Biochemist: The site on this target has a tryptophan in one of its loops, near a run of leucine and isoleucine side chains. The protein belongs to the endonuclease/exonuclease/phosphatase family and comes from a Deltaproteobacteria bacterium.

Its sequence is: MKLLRVLTYNIQFGRGMDRVIDLDRIAAAIRPFDPDALALQEVDIHRARSGFCDQAQYLADKLGLALEFSTAIENGTERCGNATLTKLPILATRHVRLPRRTPISEPRTALLTRLAWGDTELDLINTHLTDALGMAERQSQVEEVLAAVGDRRTIVCGDLNCTPLSRPFRTLARQLRPIASPRSWPSTLPLIPLDHILIAGDLRVVRSGLWRGPGVRRASDHAPVFAELERGTAPGAVAA

The starting nanobody, numbered sequentially along the chain, is: EVQLVESGGGLVQAGGSLRLSCVASGINIDNSLLAWYRQPPGNERDWVATIYDGYIIYADSVKGRFTVSRDNAKNTLYLQMNSLEPEDTATYYCWDKKYEIWGQGTLVTVSS

Modelled complex:
């Protein structure tokens, strides 16, 4: 049975802990994992702070992966958002603008990508939840993410800006099974679990945790989080 | 207008205790990721403890001796320091992740 290899990574627009923007270091950190699906957050397209680079396309080309991008912040040609990169055939894409409680909070999105996986399908939801103060906005965003979860095998991942003890996380966990919540921030000394992978449907985790690829302690302020998954095959898999 | 102000530092004998305060203004600490750092004389800042969303994590060098807590009504973060050692001598800072701001620091001197 072929494993599905998933990686989520907030790349901080390519800026490392040394404050240098270096997308090759990001690609080098990812390449040894060889993901089937890669969920990136804080990806810039044509923004001055990151040298006007299309970072999503650059990384897709470097890794040889197909690309879908969901814009959270837009100003003219400048964009920042989430990028899903994958080897799997993309069957459908849906963009969900997440709720905001104030006009000063940063806009956020969820990128839903339906993927072919052998003779079956799955949905990958790549999101980056608000870091706004208070829990109300994040809670509303979690509810919107859950409303987008269908009856299919689903992977929800990204920088959720909350820990497993938070109410927004516990709301997700009522309908999804958390399978990776390692301490992911800061990358130099991981202390706080902000980046997560949760699943629904007939999926079984084989391995998960913090990805310890080359340069991950410096390449971004977050470390990457991974899961290796297989299809569920028995009734007991649903119960676990 | 976001500010963090530390207080409660001073001179204390080895084995003693001290409680530091960090008063925040312009932010609500209830759901903020906050940390304590310390800078020994002539050295770099060292991480001491972090609190976020029910997670409280300590550096190995202070675990079991230091306790972080907060009072949301006073918008204040605390560091209770027990069993102090001369190596704990440092300027102590609080730090906020969202705004990446530091307080001015409060000096703790532990005499032998």

How do they meet?

Structural biologist: Every structure and outcome here is computed from a model of the interface, not measured. The target's tryptophan, W185, touches binder L33 in CDR1 and W95 and K97 in CDR3. Framework W47 and CDR2 cover the target's hydrophobic stretch from L189 to L194, and CDR2 also hydrogen-bonds to its N161–S166 loop.

Biochemist: The first candidate carries L33I, Y55T and Y99G. What do they do to binding?

Structural biologist: They weaken predicted binding, so the starting design stays. Originally, L33 meets target W185, Y55 in CDR2 spreads across T163, P164, L165 and P193, and Y99 in CDR3 grazes L133. The candidate has no reliable pose. Threonine probably cannot cover what the tyrosine ring does, but the three mutations cannot be separated.

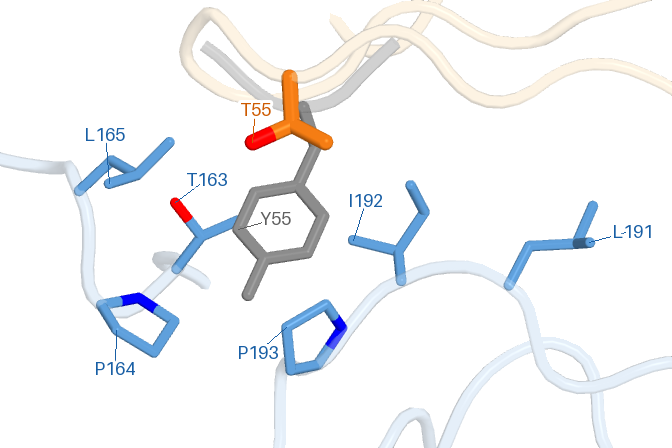
Y55T, overlaid on the earlier pose near target T163, P164, L165 and P193, with the old side chain gray, the new one orange and target residues blue. In every panel, a dashed line is a polar contact in that particular model; only those that persist from model to model count as bonds in the text.

Biochemist: Up, down or flat: how does I57V affect binding?

Structural biologist: Up, in the prediction, making this the best design so far. Valine keeps this CDR2 position's hydrophobic contact with target L191 using one carbon fewer, while binder Y55 loses touch with P164. The contacts don't explain the gain.

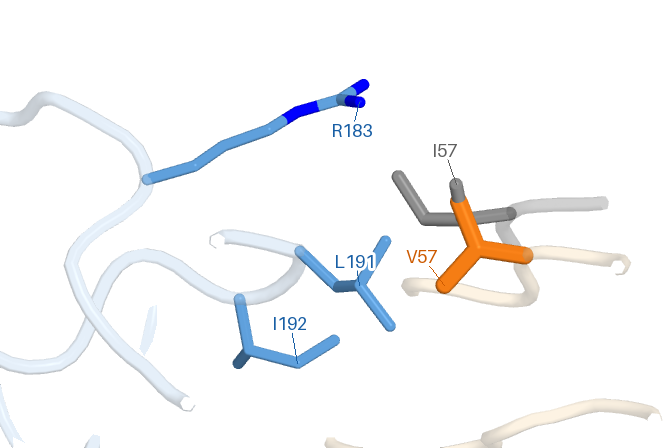
I57V beside target L191 and I192.

Biochemist: After L33F, Y52D and G54E, how well does it bind?

Structural biologist: Far less well, the model predicts, and we keep I57V alone. In CDR2, Y52 normally hydrogen-bonds to the backbone of target N161 and touches T163, I192 and L194, while G54 skims L165. The candidate cannot be placed with confidence. Aspartate trades a ring for a charge beside hydrophobic residues, which could be costly, though the other mutations may matter as much.

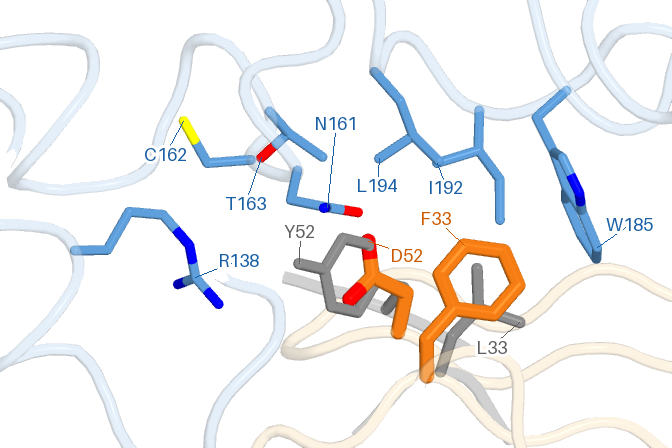
Y52D and L33F among target N161, T163, W185, I192 and L194.

Biochemist: Is binding worse or better with Y52F and K98N?

Structural biologist: Predicted to be worse, so neither is kept. F52 retains the ring contacts and adds target C162, but without a hydroxyl it loses the hydrogen bond to N161. In CDR3, N98 keeps lysine's hydrogen bond to the backbone of target D131 but gives up the salt bridge. Either loss could contribute, and a new contact between binder N28 and target L133 does not compensate.

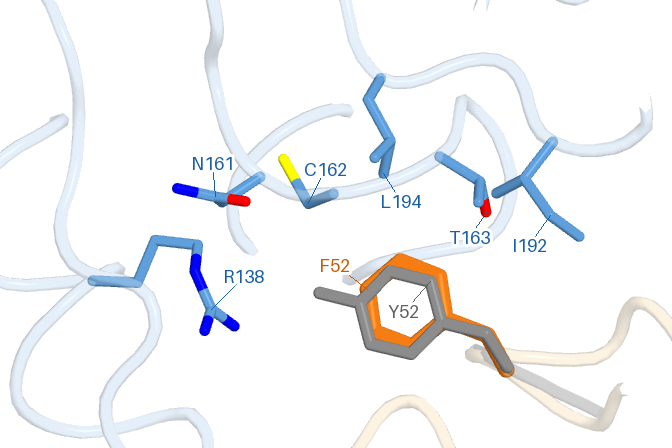
Y52F with target N161, C162, T163, I192 and L194.

Biochemist: Does it attach better with G26S, N28D and L33R, all in CDR1?

Structural biologist: No, it is expected to attach much less well, and the best design so far stands. G26 and N28 only brush target L133, whereas L33 rests against W185. No dependable pose emerges. I suspect a long, charged arginine suits that hydrophobic spot poorly, but it isn't tested alone.

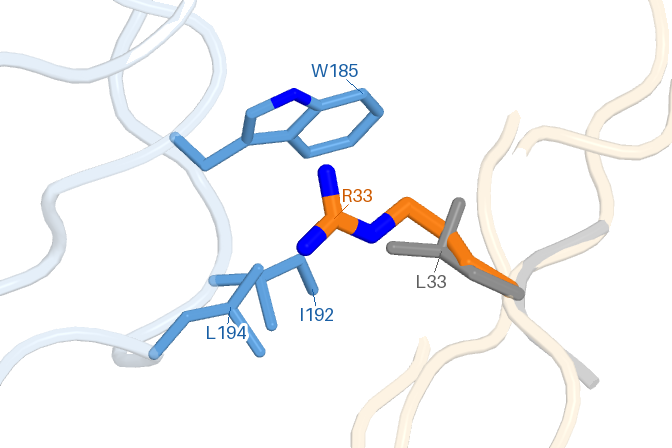
L33R, overlaid on the earlier pose near target W185, I192 and L194.

Biochemist: Are D53Q and K98V enhancing, neutral or detrimental for affinity?

Structural biologist: Enhancing, as modelled, and both join I57V. In CDR2, Q53 keeps aspartate's backbone-mediated hydrogen bonds with target T163, loses the one to its side chain, and touches C162 in place of S166. V98 exchanges lysine's salt bridge and hydrogen bond to D131 for simple contact with D131 and A132. Binder I27 also leaves target L133. The salt bridge appears dispensable, but neither mutation can claim the gain alone.

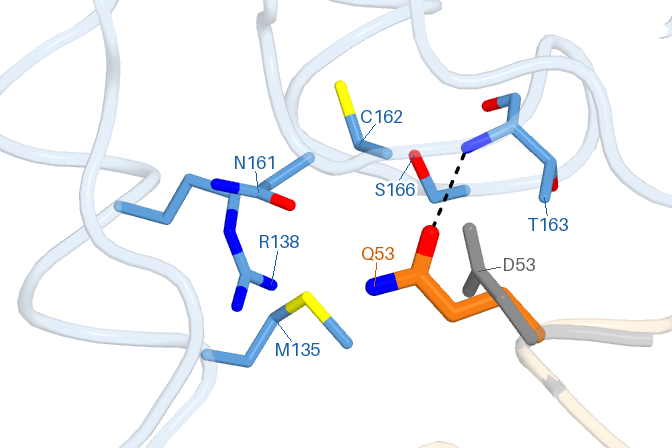
D53Q beside target C162, T163 and S166.

Biochemist: What do S32R and K97R do?

Structural biologist: They sharply weaken predicted binding, and this candidate is dropped. In CDR1, S32 has no lasting contact, and R32 just reaches target L133. R97 keeps lysine's contact with W185 and adds a hydrogen bond to H222, but binder E100 loses a salt bridge with target R15. That loss, or the bulkier side chains, may contribute, though the contacts hardly explain so large a fall.

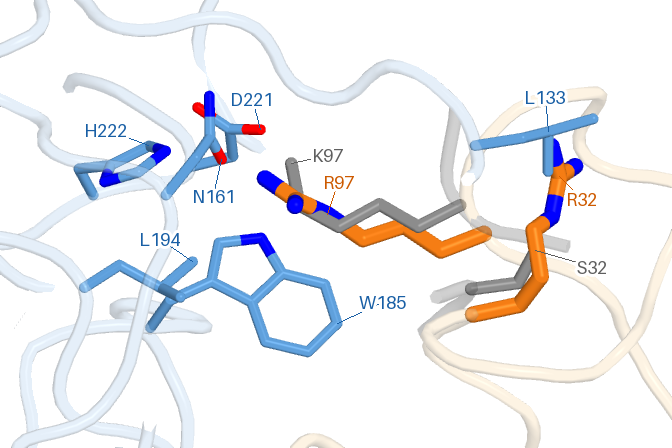
K97R and S32R with target L133, W185 and H222.

Biochemist: Up, down or flat for N31D together with S32R and K97R?

Structural biologist: Predicted binding goes up, and all three enter the best design so far. In CDR1, N31 touches target G134 and hydrogen-bonds to R138, on a helix. D31 turns that bond into a salt bridge and adds contact with M135, including a backbone hydrogen bond. R97 lies against W185 and hydrogen-bonds to N161 and H222, while R32 has no stable partner. Only N31D separates this candidate from the previous one, so it makes the difference in this background, plausibly by pairing with R138's positive charge.

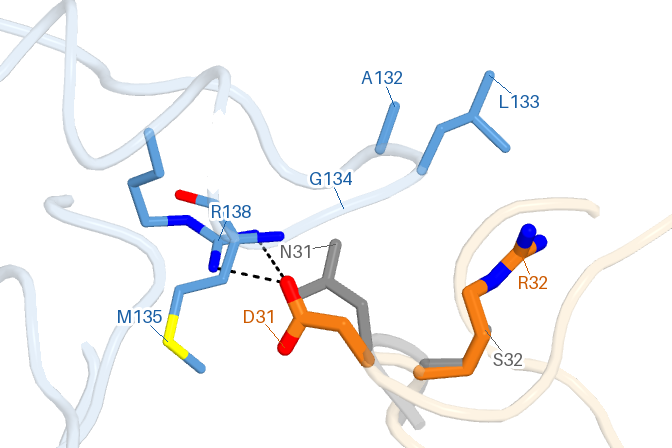
N31D and S32R near target G134, M135 and R138.

Biochemist: After R97Y, how well does it bind?

Structural biologist: Far less well, by prediction, so R97 stays. Arginine can lie along target W185 while donating hydrogen bonds to N161 and H222. With tyrosine, the model finds no convincing pose. A rigid ring probably cannot follow the path open to a flexible lysine or arginine.

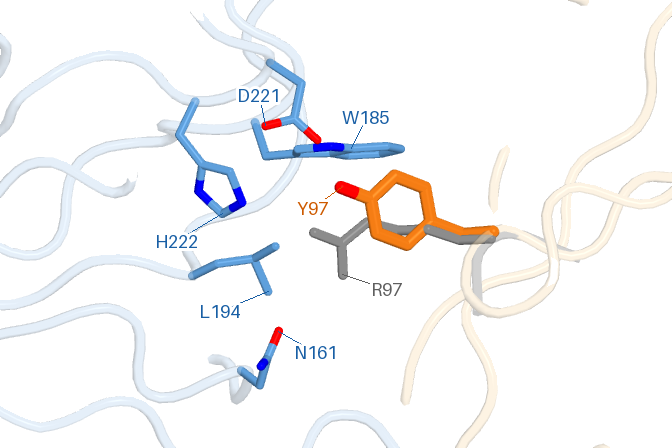
R97Y, overlaid on the earlier pose near target N161, W185 and H222.

Biochemist: Worse or better with V98Y?

Structural biologist: Worse in the model, and valine remains. V98 now touches only target D131, and tyrosine adds A132. However, binder L33 loses a contact with target I192, and R97 loses its hydrogen bond to H222. The larger ring may nudge the binder away from those partners.

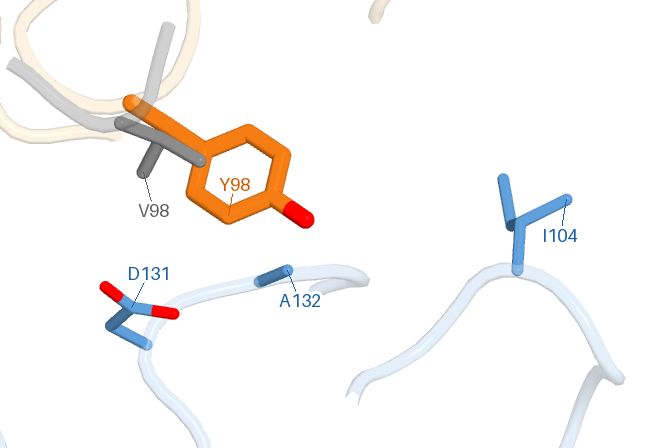
V98Y beside target D131 and A132.

Biochemist: Does it attach better with L33F and Y99I?

Structural biologist: No, predicted attachment is much poorer, and both are discarded. L33 sits against target W185 and I192, while Y99 has no persistent contact. The candidate's pose is too uncertain to read. Crowding by phenylalanine is plausible, but Y99I could also disturb CDR3.

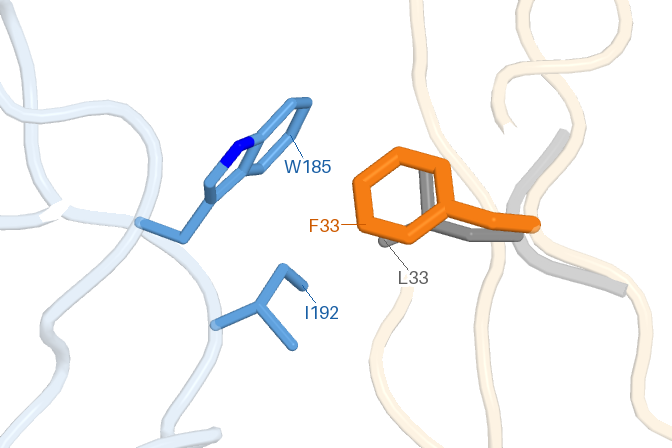
L33F near target W185 and I192.

Biochemist: How would you classify R32L, G54P and V98F?

Structural biologist: Strongly detrimental to computed affinity, so none carries forward. Beforehand, R32 has no regular partner, G54 skims target L165, and V98 touches D131. Afterwards there is no trustworthy pose. Proline could distort CDR2 where glycine allows an unusual backbone shape, and phenylalanine again puts a ring at 98, but the cause is unresolved.

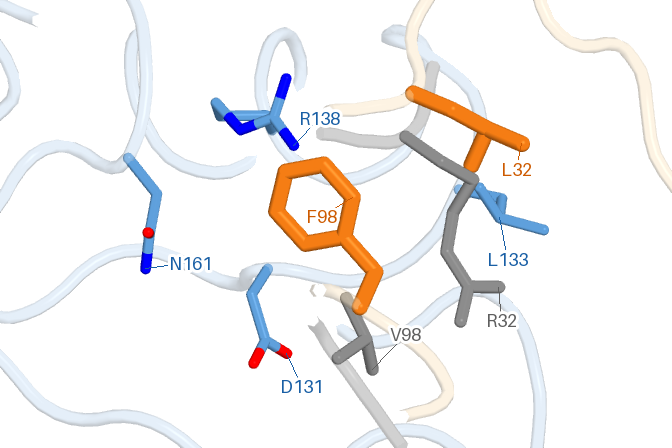
V98F and R32L with target D131, L133 and R138.

Biochemist: What does L33F do by itself?

Structural biologist: It greatly weakens predicted binding, and L33 stays. Leucine touches both target W185 and I192, whereas phenylalanine yields no settled pose. This isolates the mutation: being hydrophobic is not enough. The position probably needs leucine's size and shape, which also fits the poorer candidates containing isoleucine or arginine there.

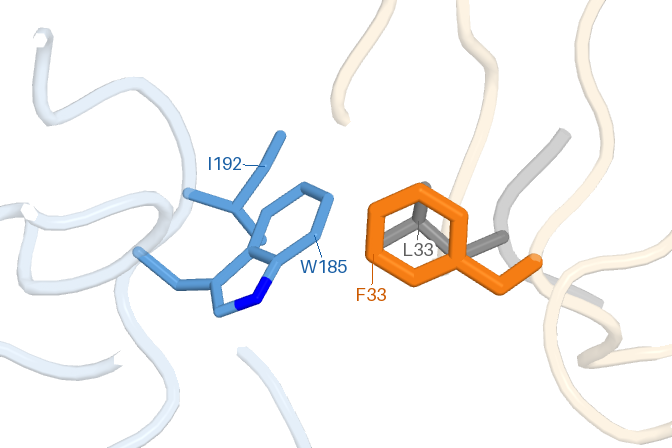
L33F with target W185 and I192.

Biochemist: Up, down or flat for Q53L?

Structural biologist: Far down, in the prediction, so Q53 is retained. Glutamine touches target C162, T163 and S166 and hydrogen-bonds with T163. The leucine candidate cannot be positioned reliably. Both aspartate and glutamine support a pose, so this spot probably prefers a polar side chain.

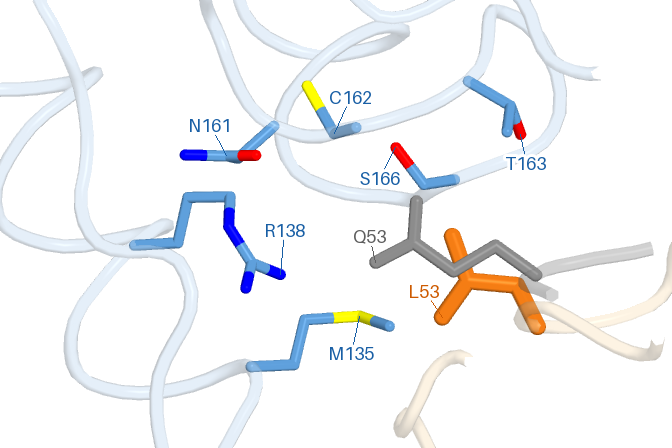
Q53L, overlaid on the earlier pose near target C162, T163 and S166.

Biochemist: Which design comes out best overall?

Structural biologist: The one with N31D, S32R, D53Q, I57V, K97R and K98V. Its modelled interface is confident, and its predicted binding is far better than the start's.

Its sequence is: EVQLVESGGGLVQAGGSLRLSCVASGINIDDRLLAWYRQPPGNERDWVATIYQGYIVYADSVKGRFTVSRDNAKNTLYLQMNSLEPEDTATYYCWDRVYEIWGQGTLVTVSS

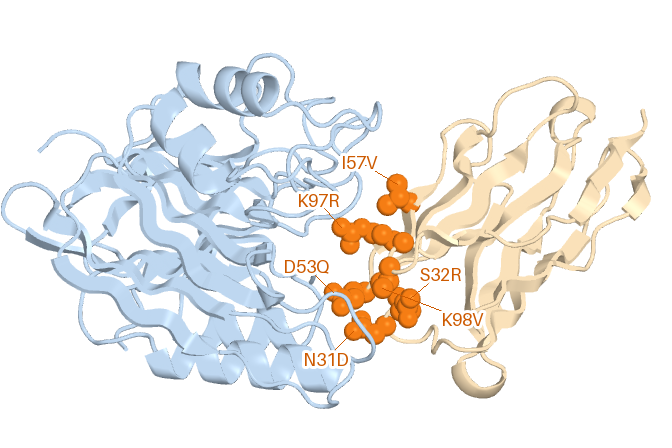
The final complex, with the target pale blue, the binder pale orange and the side chains that differ from the start as orange spheres.

Biochemist: So what does this target want from a binder?

Structural biologist: The predictions favor a closely fitted hydrophobic center: binder L33 and W95 against target W185, and W47, T50 and V57 along L189, L191 and I192. Tyrosines at 52 and 55 span that stretch and the N161–S166 loop, although neither is tested alone.

Around the center, they favor an acidic residue at 31 facing target R138, a polar glutamine at 53 beside T163, arginine at 97 reaching N161 and H222, and a compact valine at 98 next to D131. The arginines at 32 and 97 come out ahead only in company with D31. They disfavor phenylalanine at 33, tyrosine at 97 or 98, and leucine at 53, so extra hydrophobic bulk seems no substitute for shape and matched polar partners.